Engineer: The target is an IraD/Gp25-like domain-containing protein from Pseudomonadota: MIGLDRRTGESISGLDHLRQSIEDILTTPLGSRRMRPEYGSKLRRYVDMPVNEGWKSAVQAEVARSLGRWEPRLRLERVVVTSVLDGQIGMTLTGEYLGSSAVMEVTA

The starting design is a 90-residue minibinder: SNDKIYILPLYQPIDPETGKPYKFILVVLARPSPKESTADVIRIERVDTVEELAKKAAEVYRTYRKYPIILDVELPPKYEKEFLKLFKKQ

This is the structural model for those sequences.
């Protein structure tokens, strides 16, 4: 079943599945998957650190690294850190998915 | 407002889409807008050898030499040693 995102025109079903894959990658600690221990990210390591420009750069680099490794269907173009609350990092990710622009809100 | 270029050489043992190895990824980021907490992804490029990885990282380094550059290597130790030797020769 496919719907449309009112802001982008993207398929809601396809984009929702992409967002879920991205959140799974970002929230999975490295070594936690027995069959694929390199799957995931180091993003968890930054959650309790002071938020500043160095922290934002490290978070953005880790997002780009982990998605570059594990979600090649998204051509990631931009990472914006939008919030840090209750041990979670809010982000807006922009890129290209299946030939169309994608803008996603992600929490990790 | 310190625009910086991040060059991120990475090891990737298997392509999750195809199941075939391409072993290395070069990710390049720019932070052009400090007010917006924004990072632009300039490049994600997949290569098969550490030699290609080092050459392409050096090309980026030369292209953006007027910016502060952070080279953040995330490779297994044997590849990191080889990468750095090759990168310095470029």
């Amino acid at each position: 079943m496919i719907g449309l995102d009112r802001r982008t025109g993207e398929s809601i079903s396809g984009l929702d599945h992409l967002r879920q894959s991205i959140e799974d990658i970002l929230t999975t600690p490295l070594g936690s998957r027995r069959m694929r221990p390199e799957y995931g990210s180091k993003l968890r390591r930054y959650v309790d650190m002071p938020v500043n420009e160095g922290w934002k750069s490290a978070v953005q680099a880790e997002v780009a690294r982990s998605l570059g490794r594990w979600e090649p269907r998204l051509r990631l173009e931009r990472v914006v850190v939008t919030s840090v609350l209750d041990g979670q990092i809010g982000m807006t990710l922009t890129g290209e998915y299946l030939g169309s622009s994608a803008v996603m809100e992600v929490t990790a | 407002s310190n625009d910086k270029i991040y060059i991120l050489p990475l090891y990737q043992p298997i392509d999750p889409e195809t199941g075939k190895p391409y072993k290395f990824i070069l990710v390049v980021l720019a932070r052009p807008s400090p007010k917006e907490s924004t990072a632009d992804v300039i490049r994600i490029e997949r290569v098969d050898t550490v030699e290609e990885l080092a050459k392409k990282a050096a090309e980026v380094y030369r292209t953006y030499r007027k910016y502060p550059i952070i080279l953040d290597v995330e490779l297994p130790p044997k590849y990191e040693k080889e990468f750095l030797k090759l990168f310095k020769k470029q």

How does it sit?

Analyst: Every structure and binding outcome here is computed rather than measured. The binder's third strand pairs with a target strand, its A39 and V41 making backbone hydrogen bonds to target V79 and E77. Its sheet also covers a target helix, with binder L8, L10 and L29 against the stretch bearing A61, A64 and R65. Binder D40 forms a salt bridge with target R78, and binder D72 and E74 do so with target R65.

Engineer: Does L29→Q give better affinity than the starting design has?

Analyst: No, predicted affinity is far poorer. L29, on the binder's second strand, rests against target A61 and A64, and with glutamine no reliable binding arrangement emerges. Those alanines probably need a hydrophobic partner, since their methyl groups offer an amide no hydrogen bonds.

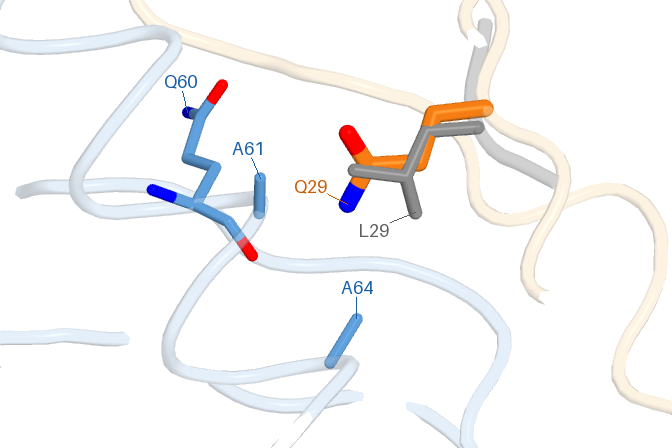
Binder L29→Q near target Q60, A61 and A64, with the old side chain gray, the new one orange and target residues blue. The close-ups each come from a single predicted structure, whose polar contacts are dashed; a bond that most other predictions lack is treated as absent in the text.

Engineer: With L10→I, would the binder hold the target more firmly?

Analyst: Yes, more firmly in the prediction. On the first strand, leucine lies against target R65, while isoleucine reaches both R65 and R69. Its branching may fit the arginines' hydrocarbon stems better, although binder E74 loses its salt bridge to target R69. This mutant becomes the incumbent, the design to beat.

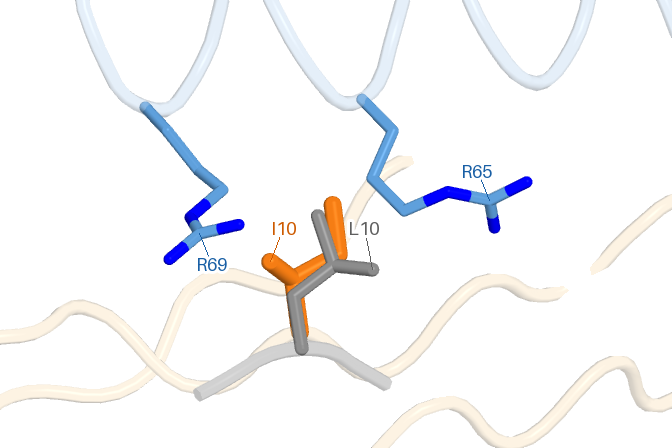
Binder L10→I beside target R65 and R69.

Engineer: Do L29→K and E74→D together make it a weaker binder?

Analyst: Yes, it is predicted to be far weaker, with no dependable placement on the target. Lysine brings a charge to the spot facing target A61 and A64, while aspartate shortens the fourth-strand side chain that bridges to target K42 and R65. The glutamine result makes position 29 a suspect, but either edit could contribute.

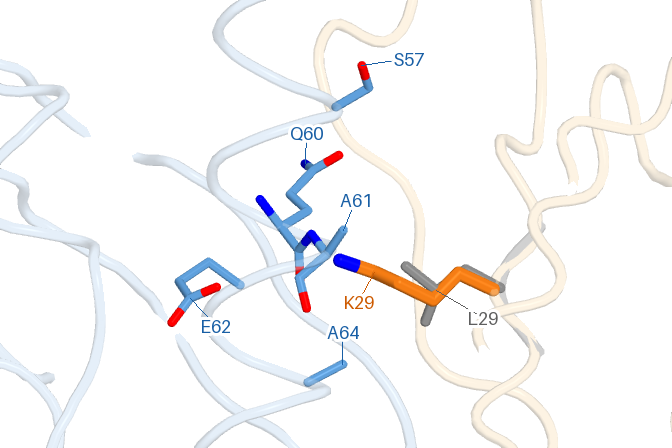
Binder L29→K, with the mutant laid onto the earlier design's pose, near target S57, Q60, A61, E62 and A64.

Engineer: Would a mutant with I10→E and T38→L be a stronger or a weaker candidate?

Analyst: Far weaker, the prediction suggests. Binder E10 forms a salt bridge with target R65 but lacks isoleucine's contact with R69. On the third strand, L38 touches target R78 and V80 just as threonine does. Losing hydrophobic packing or a strand-favoring threonine might outweigh the new charge pairing, even with another bridge appearing between binder K4 and target E53.

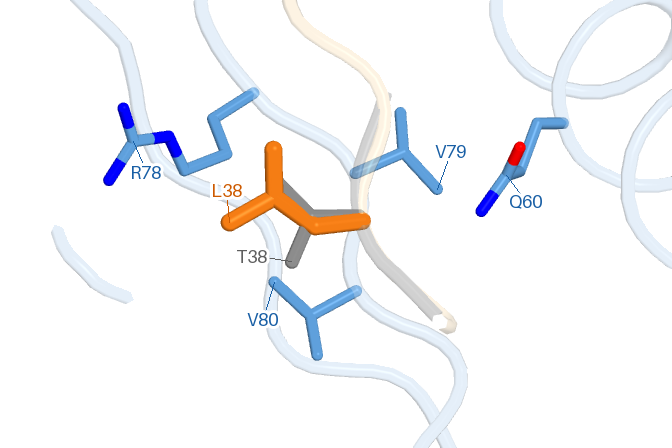
Binder T38→L near target Q60, R78, V79 and V80.

Engineer: Does R31→E with K55→E improve on the incumbent's affinity?

Analyst: No, computed affinity is poorer. R31, on the binder's second strand, makes a salt bridge to target E53, a hydrogen bond to Q60 and a contact with S57. Glutamate offers only a hydrogen bond to S57. That loss is a plausible cause, since position 55 in the binder's helix has no lasting target contact either way, but the edits aren't separated.

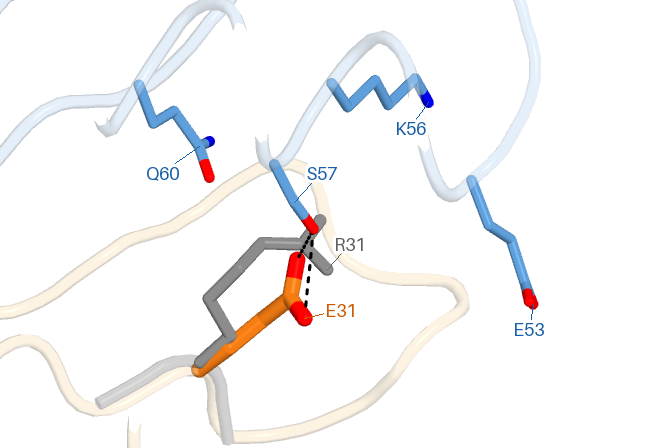
Binder R31→E near target E53, K56, S57 and Q60.

Engineer: Would Y6→F plus P16→L give a firmer hold?

Analyst: No, the modelled hold is about as firm as before. On the first strand, phenylalanine meets target S57 as tyrosine does. In a binder loop, P16 only grazes target R36, whereas leucine settles against target W70. That new contact brings no evident net benefit, and the pair is not kept.

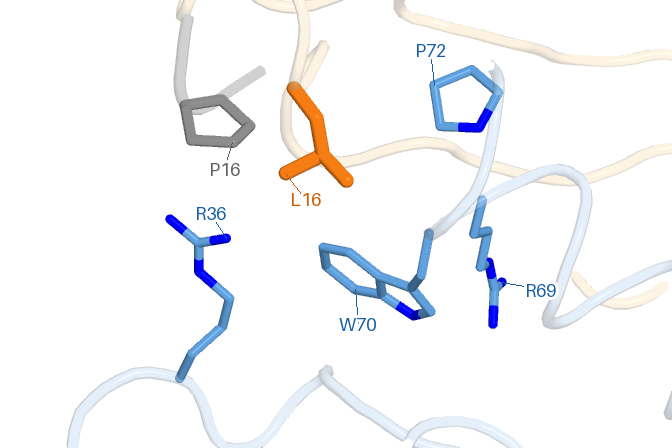
Binder P16→L, with the old binder laid onto the new pose, near target R36, R69, W70 and P72.

Engineer: Do D40→Y and D72→V weaken binding?

Analyst: Yes, predicted binding is far weaker. Binder D40 and D72, on the third and fourth strands, lose their salt bridges to target R78 and R65. Tyrosine still leans on R78, while valine meets target S57 and A61. The binder shifts, and its L8 and I10 lose their helix contacts. The acids may help position the sheet, though their separate shares are unknown.

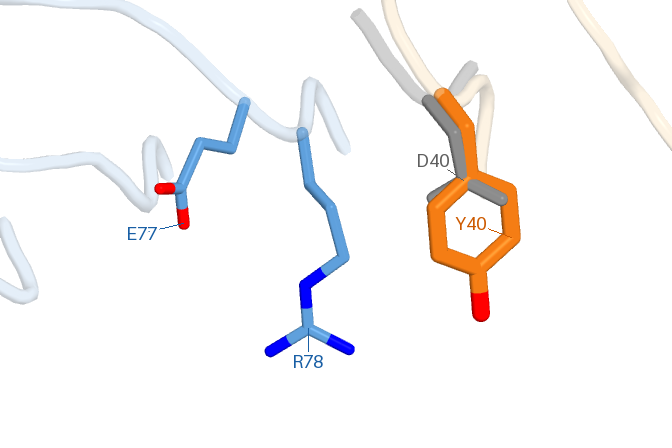
Binder D40→Y beside target E77 and R78.

Engineer: Would Y6→F alone make a stronger or a weaker candidate?

Analyst: Stronger, going by the prediction. Either ring lies against target S57, so removing the hydroxyl changes little locally. Elsewhere, binder E36 gains contact with target E53, and binder S37 stops nestling against target V81. These changes don't clearly explain the gain, but it suggests that P16→L offset a benefit in the earlier pair. The incumbent now carries F6 and I10.

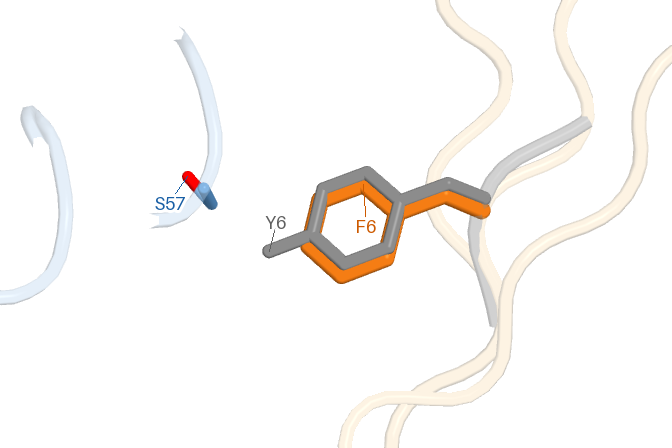
Binder Y6→F beside target S57.

Engineer: Does F24→R give better affinity than this incumbent has?

Analyst: No, affinity is expected to be poorer. Neither residue at this second-strand position keeps in contact with the target. Binder V27 gains contact with target A64, but binder R31 loses its salt bridge to target E53. The effect looks indirect, perhaps because phenylalanine supports the binder's own fold.

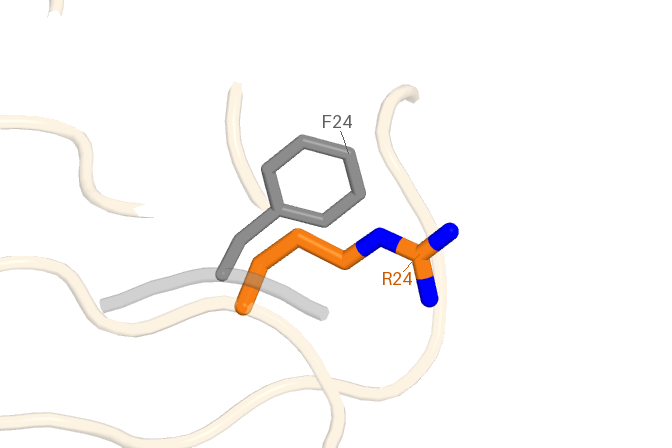
Binder F24→R, with no target residue close enough to be drawn.

Engineer: Would the binder hold on more firmly with Y11→P?

Analyst: No, far less firmly, as modelled. Y11, on the first strand, has a backbone hydrogen bond to target R69. Proline instead meets target Y39 and W70 in a shifted complex, and neighboring binder Q12 loses its own hold on R69. Proline has no backbone amide hydrogen and restricts the chain's shape, which probably distorts this segment.

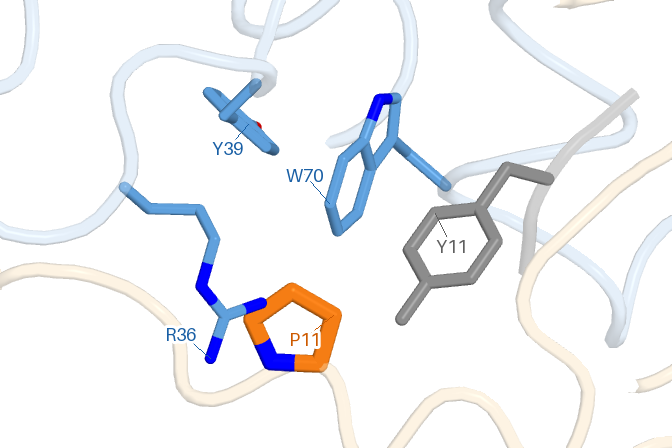
Binder Y11→P, with the old binder laid onto the new pose, near target R36, Y39 and W70.

Engineer: Does combining P9→V with S37→D make a weaker binder?

Analyst: No, a stronger one is predicted. Binder P9 has no stable target contact, whereas valine sits against target A61 and R65. In the loop before the third strand, D37 keeps serine's backbone hydrogen bonds to target Q60 and V81, lies against V81 and adds a salt bridge to target K56.

The first strand also engages differently. Binder I7 and Y11 gain contacts along the target helix, while F6, L8 and I10 lose theirs with target S57, A61 and R65, respectively. A more regular strand, the new charge pair or both could explain the gain. Both edits join the incumbent.

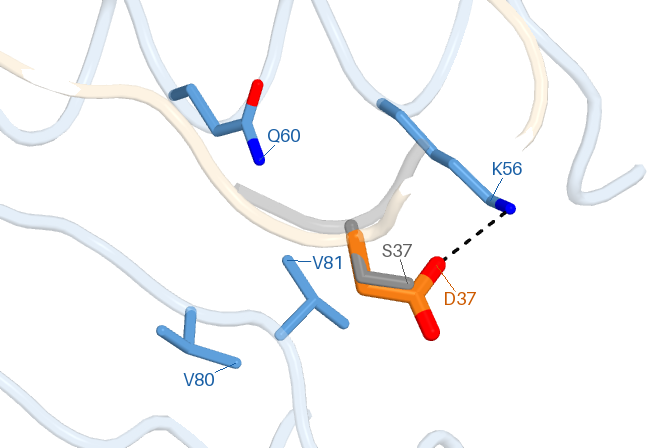
Binder S37→D near target K56, Q60, V80 and V81.

Engineer: Is the P34→R mutant a stronger or a weaker candidate?

Analyst: Neither; it seems equivalent in the prediction. The loop proline touches target E53, while arginine only brushes E53 and K56. No salt bridge forms despite the nearby acid, and the incumbent stays.

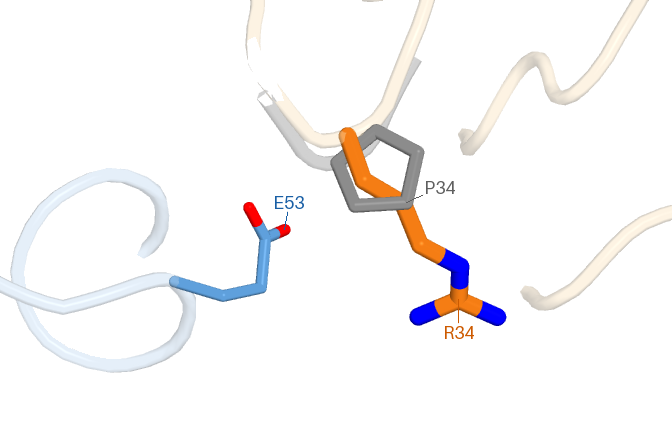
Binder P34→R beside target E53.

Engineer: Does V9→E improve affinity?

Analyst: No, computed affinity is far poorer. Valine fits against target A61 and R65, and glutamate leaves the binder without a credible docked position. Although R65 is positive, this spot probably calls for nonpolar contact with its stem and the alanine, where burying a carboxylate would be costly.

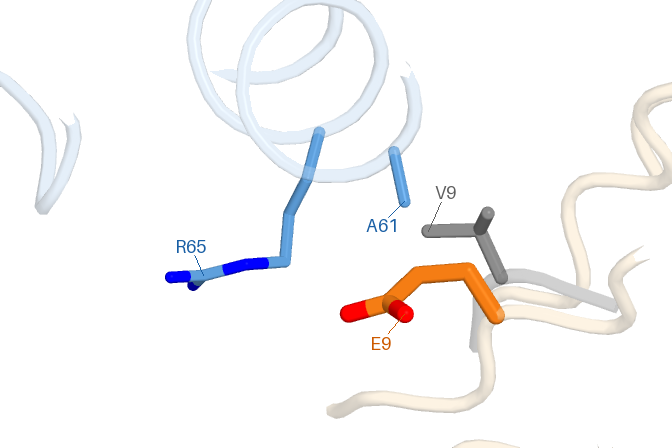
Binder V9→E beside target A61 and R65.

Engineer: Would P34→S tighten the binder's hold?

Analyst: No, it is expected to hold about as firmly as before. Serine gives up proline's contact with target E53. Binder E36 gains a salt bridge to target K56 but approaches the like-charged E53, and backbone hydrogen bonds from binder G19 to target R36 and binder D37 to target Q60 disappear. These changes may cancel out, and proline stays.

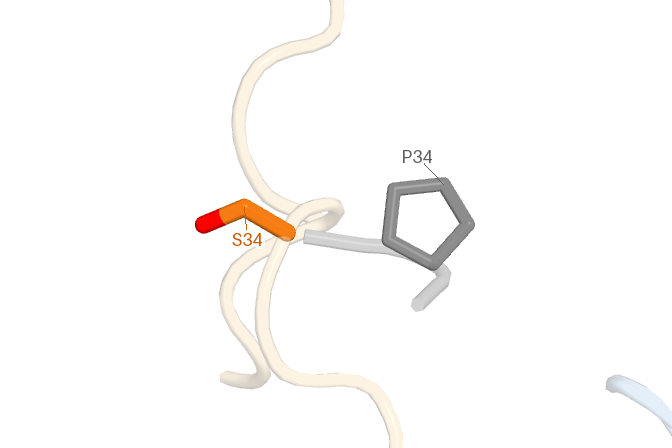
Binder P34→S, with the old binder laid onto the new pose and no target residue close enough to be drawn.

Engineer: Does L29→V make the binder weaker?

Analyst: Yes, weaker by prediction. In the incumbent, L29 lies against target Q60 and A64, while the shorter valine scarcely reaches A64. Taken with the glutamine and lysine mutants, this suggests that the position needs reach as well as hydrophobicity.

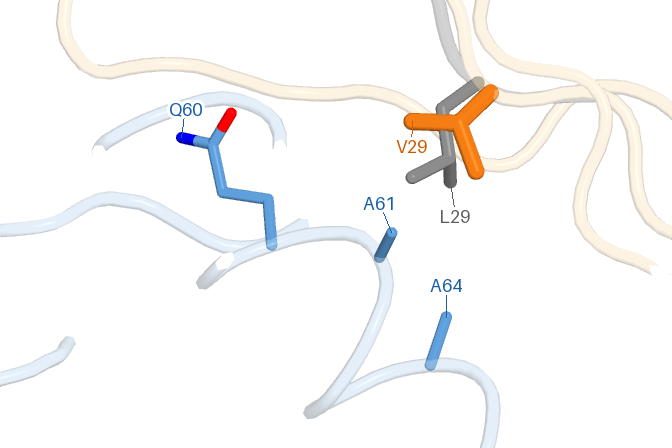
Binder L29→V near target Q60, A61 and A64.

Engineer: Would G19→Q make a stronger or a weaker candidate?

Analyst: Neither; modelled binding seems equivalent. The loop glycine has a backbone hydrogen bond to target R36, and glutamine also hydrogen-bonds to that residue. The added side chain apparently brings no advantage, so glycine remains.

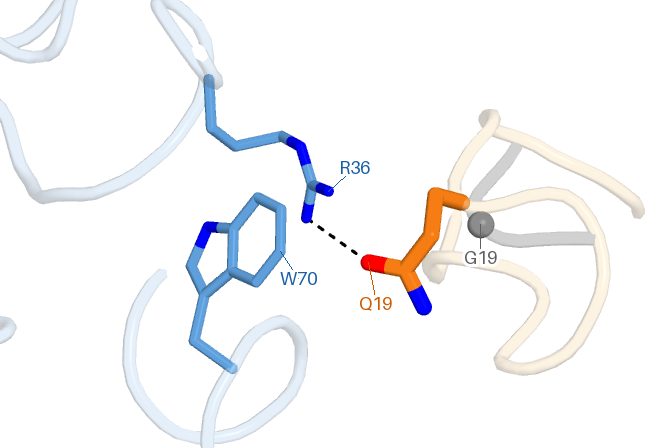
Binder G19→Q near target R36 and W70.

Engineer: Does V9→Y give better affinity than the incumbent has?

Analyst: No, predicted affinity is far poorer. Where valine meets target A61 and R65, tyrosine meets S57, A58 and A61, and the binder moves. Despite new contacts elsewhere, binder Y11 and Q12 lose interactions with target R69, and binder I14 leaves target W70. The ring is probably too bulky for valine's place.

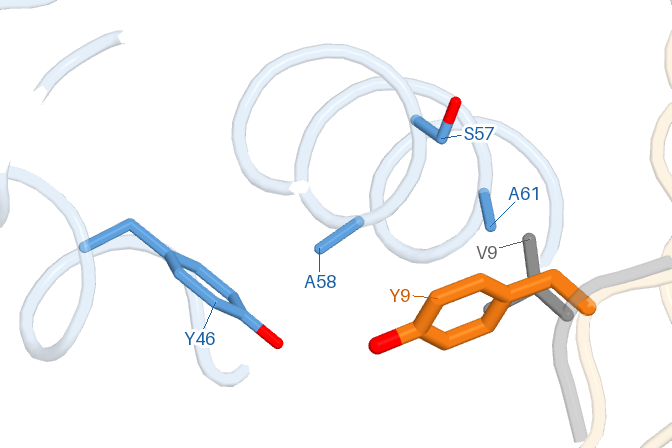
Binder V9→Y, with the old binder laid onto the new pose, near target Y46, S57, A58 and A61.

Engineer: Which design comes out best overall?

Analyst: The one carrying Y6→F, P9→V, L10→I and S37→D: SNDKIFILVIYQPIDPETGKPYKFILVVLARPSPKEDTADVIRIERVDTVEELAKKAAEVYRTYRKYPIILDVELPPKYEKEFLKLFKKQ

It is predicted to bind far better than the start, with a confidently modelled interface.

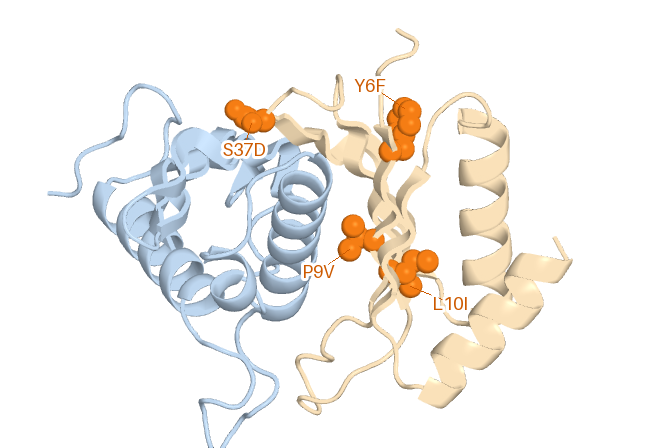
The final complex, with the target pale blue, the binder pale orange and side chains that differ from the start as orange spheres.

Engineer: What does this target want from a binder?

Analyst: The predictions favor a sheet that pairs with the target's strand and covers its helix. The pairing runs through the backbone, from binder D37, A39 and V41 to target V81, V79 and E77. Over the helix, they favor a compact hydrophobic residue at binder position 9 and leucine's longer reach at 29, with I7, Y11 and I14 extending the contact from target S57 to W70. Binder F6 and I10 each help when introduced, though neither is a steady contact in the final complex.

Around that patch, the favored design sets acids against basic residues: binder D37 with target K56, D40 with R78, and D72 and E74 with R65. It also keeps binder R31 near target Q60. The evidence for these comes from contacts and paired edits, so their individual worth is less certain. Binder loop positions 19 and 34 tolerate the replacements tried.

The predictions argue against charge or a large ring at binder position 9, polar or shorter side chains at 29, proline at 11, arginine at 24, and removing the acids at 40 and 72 together.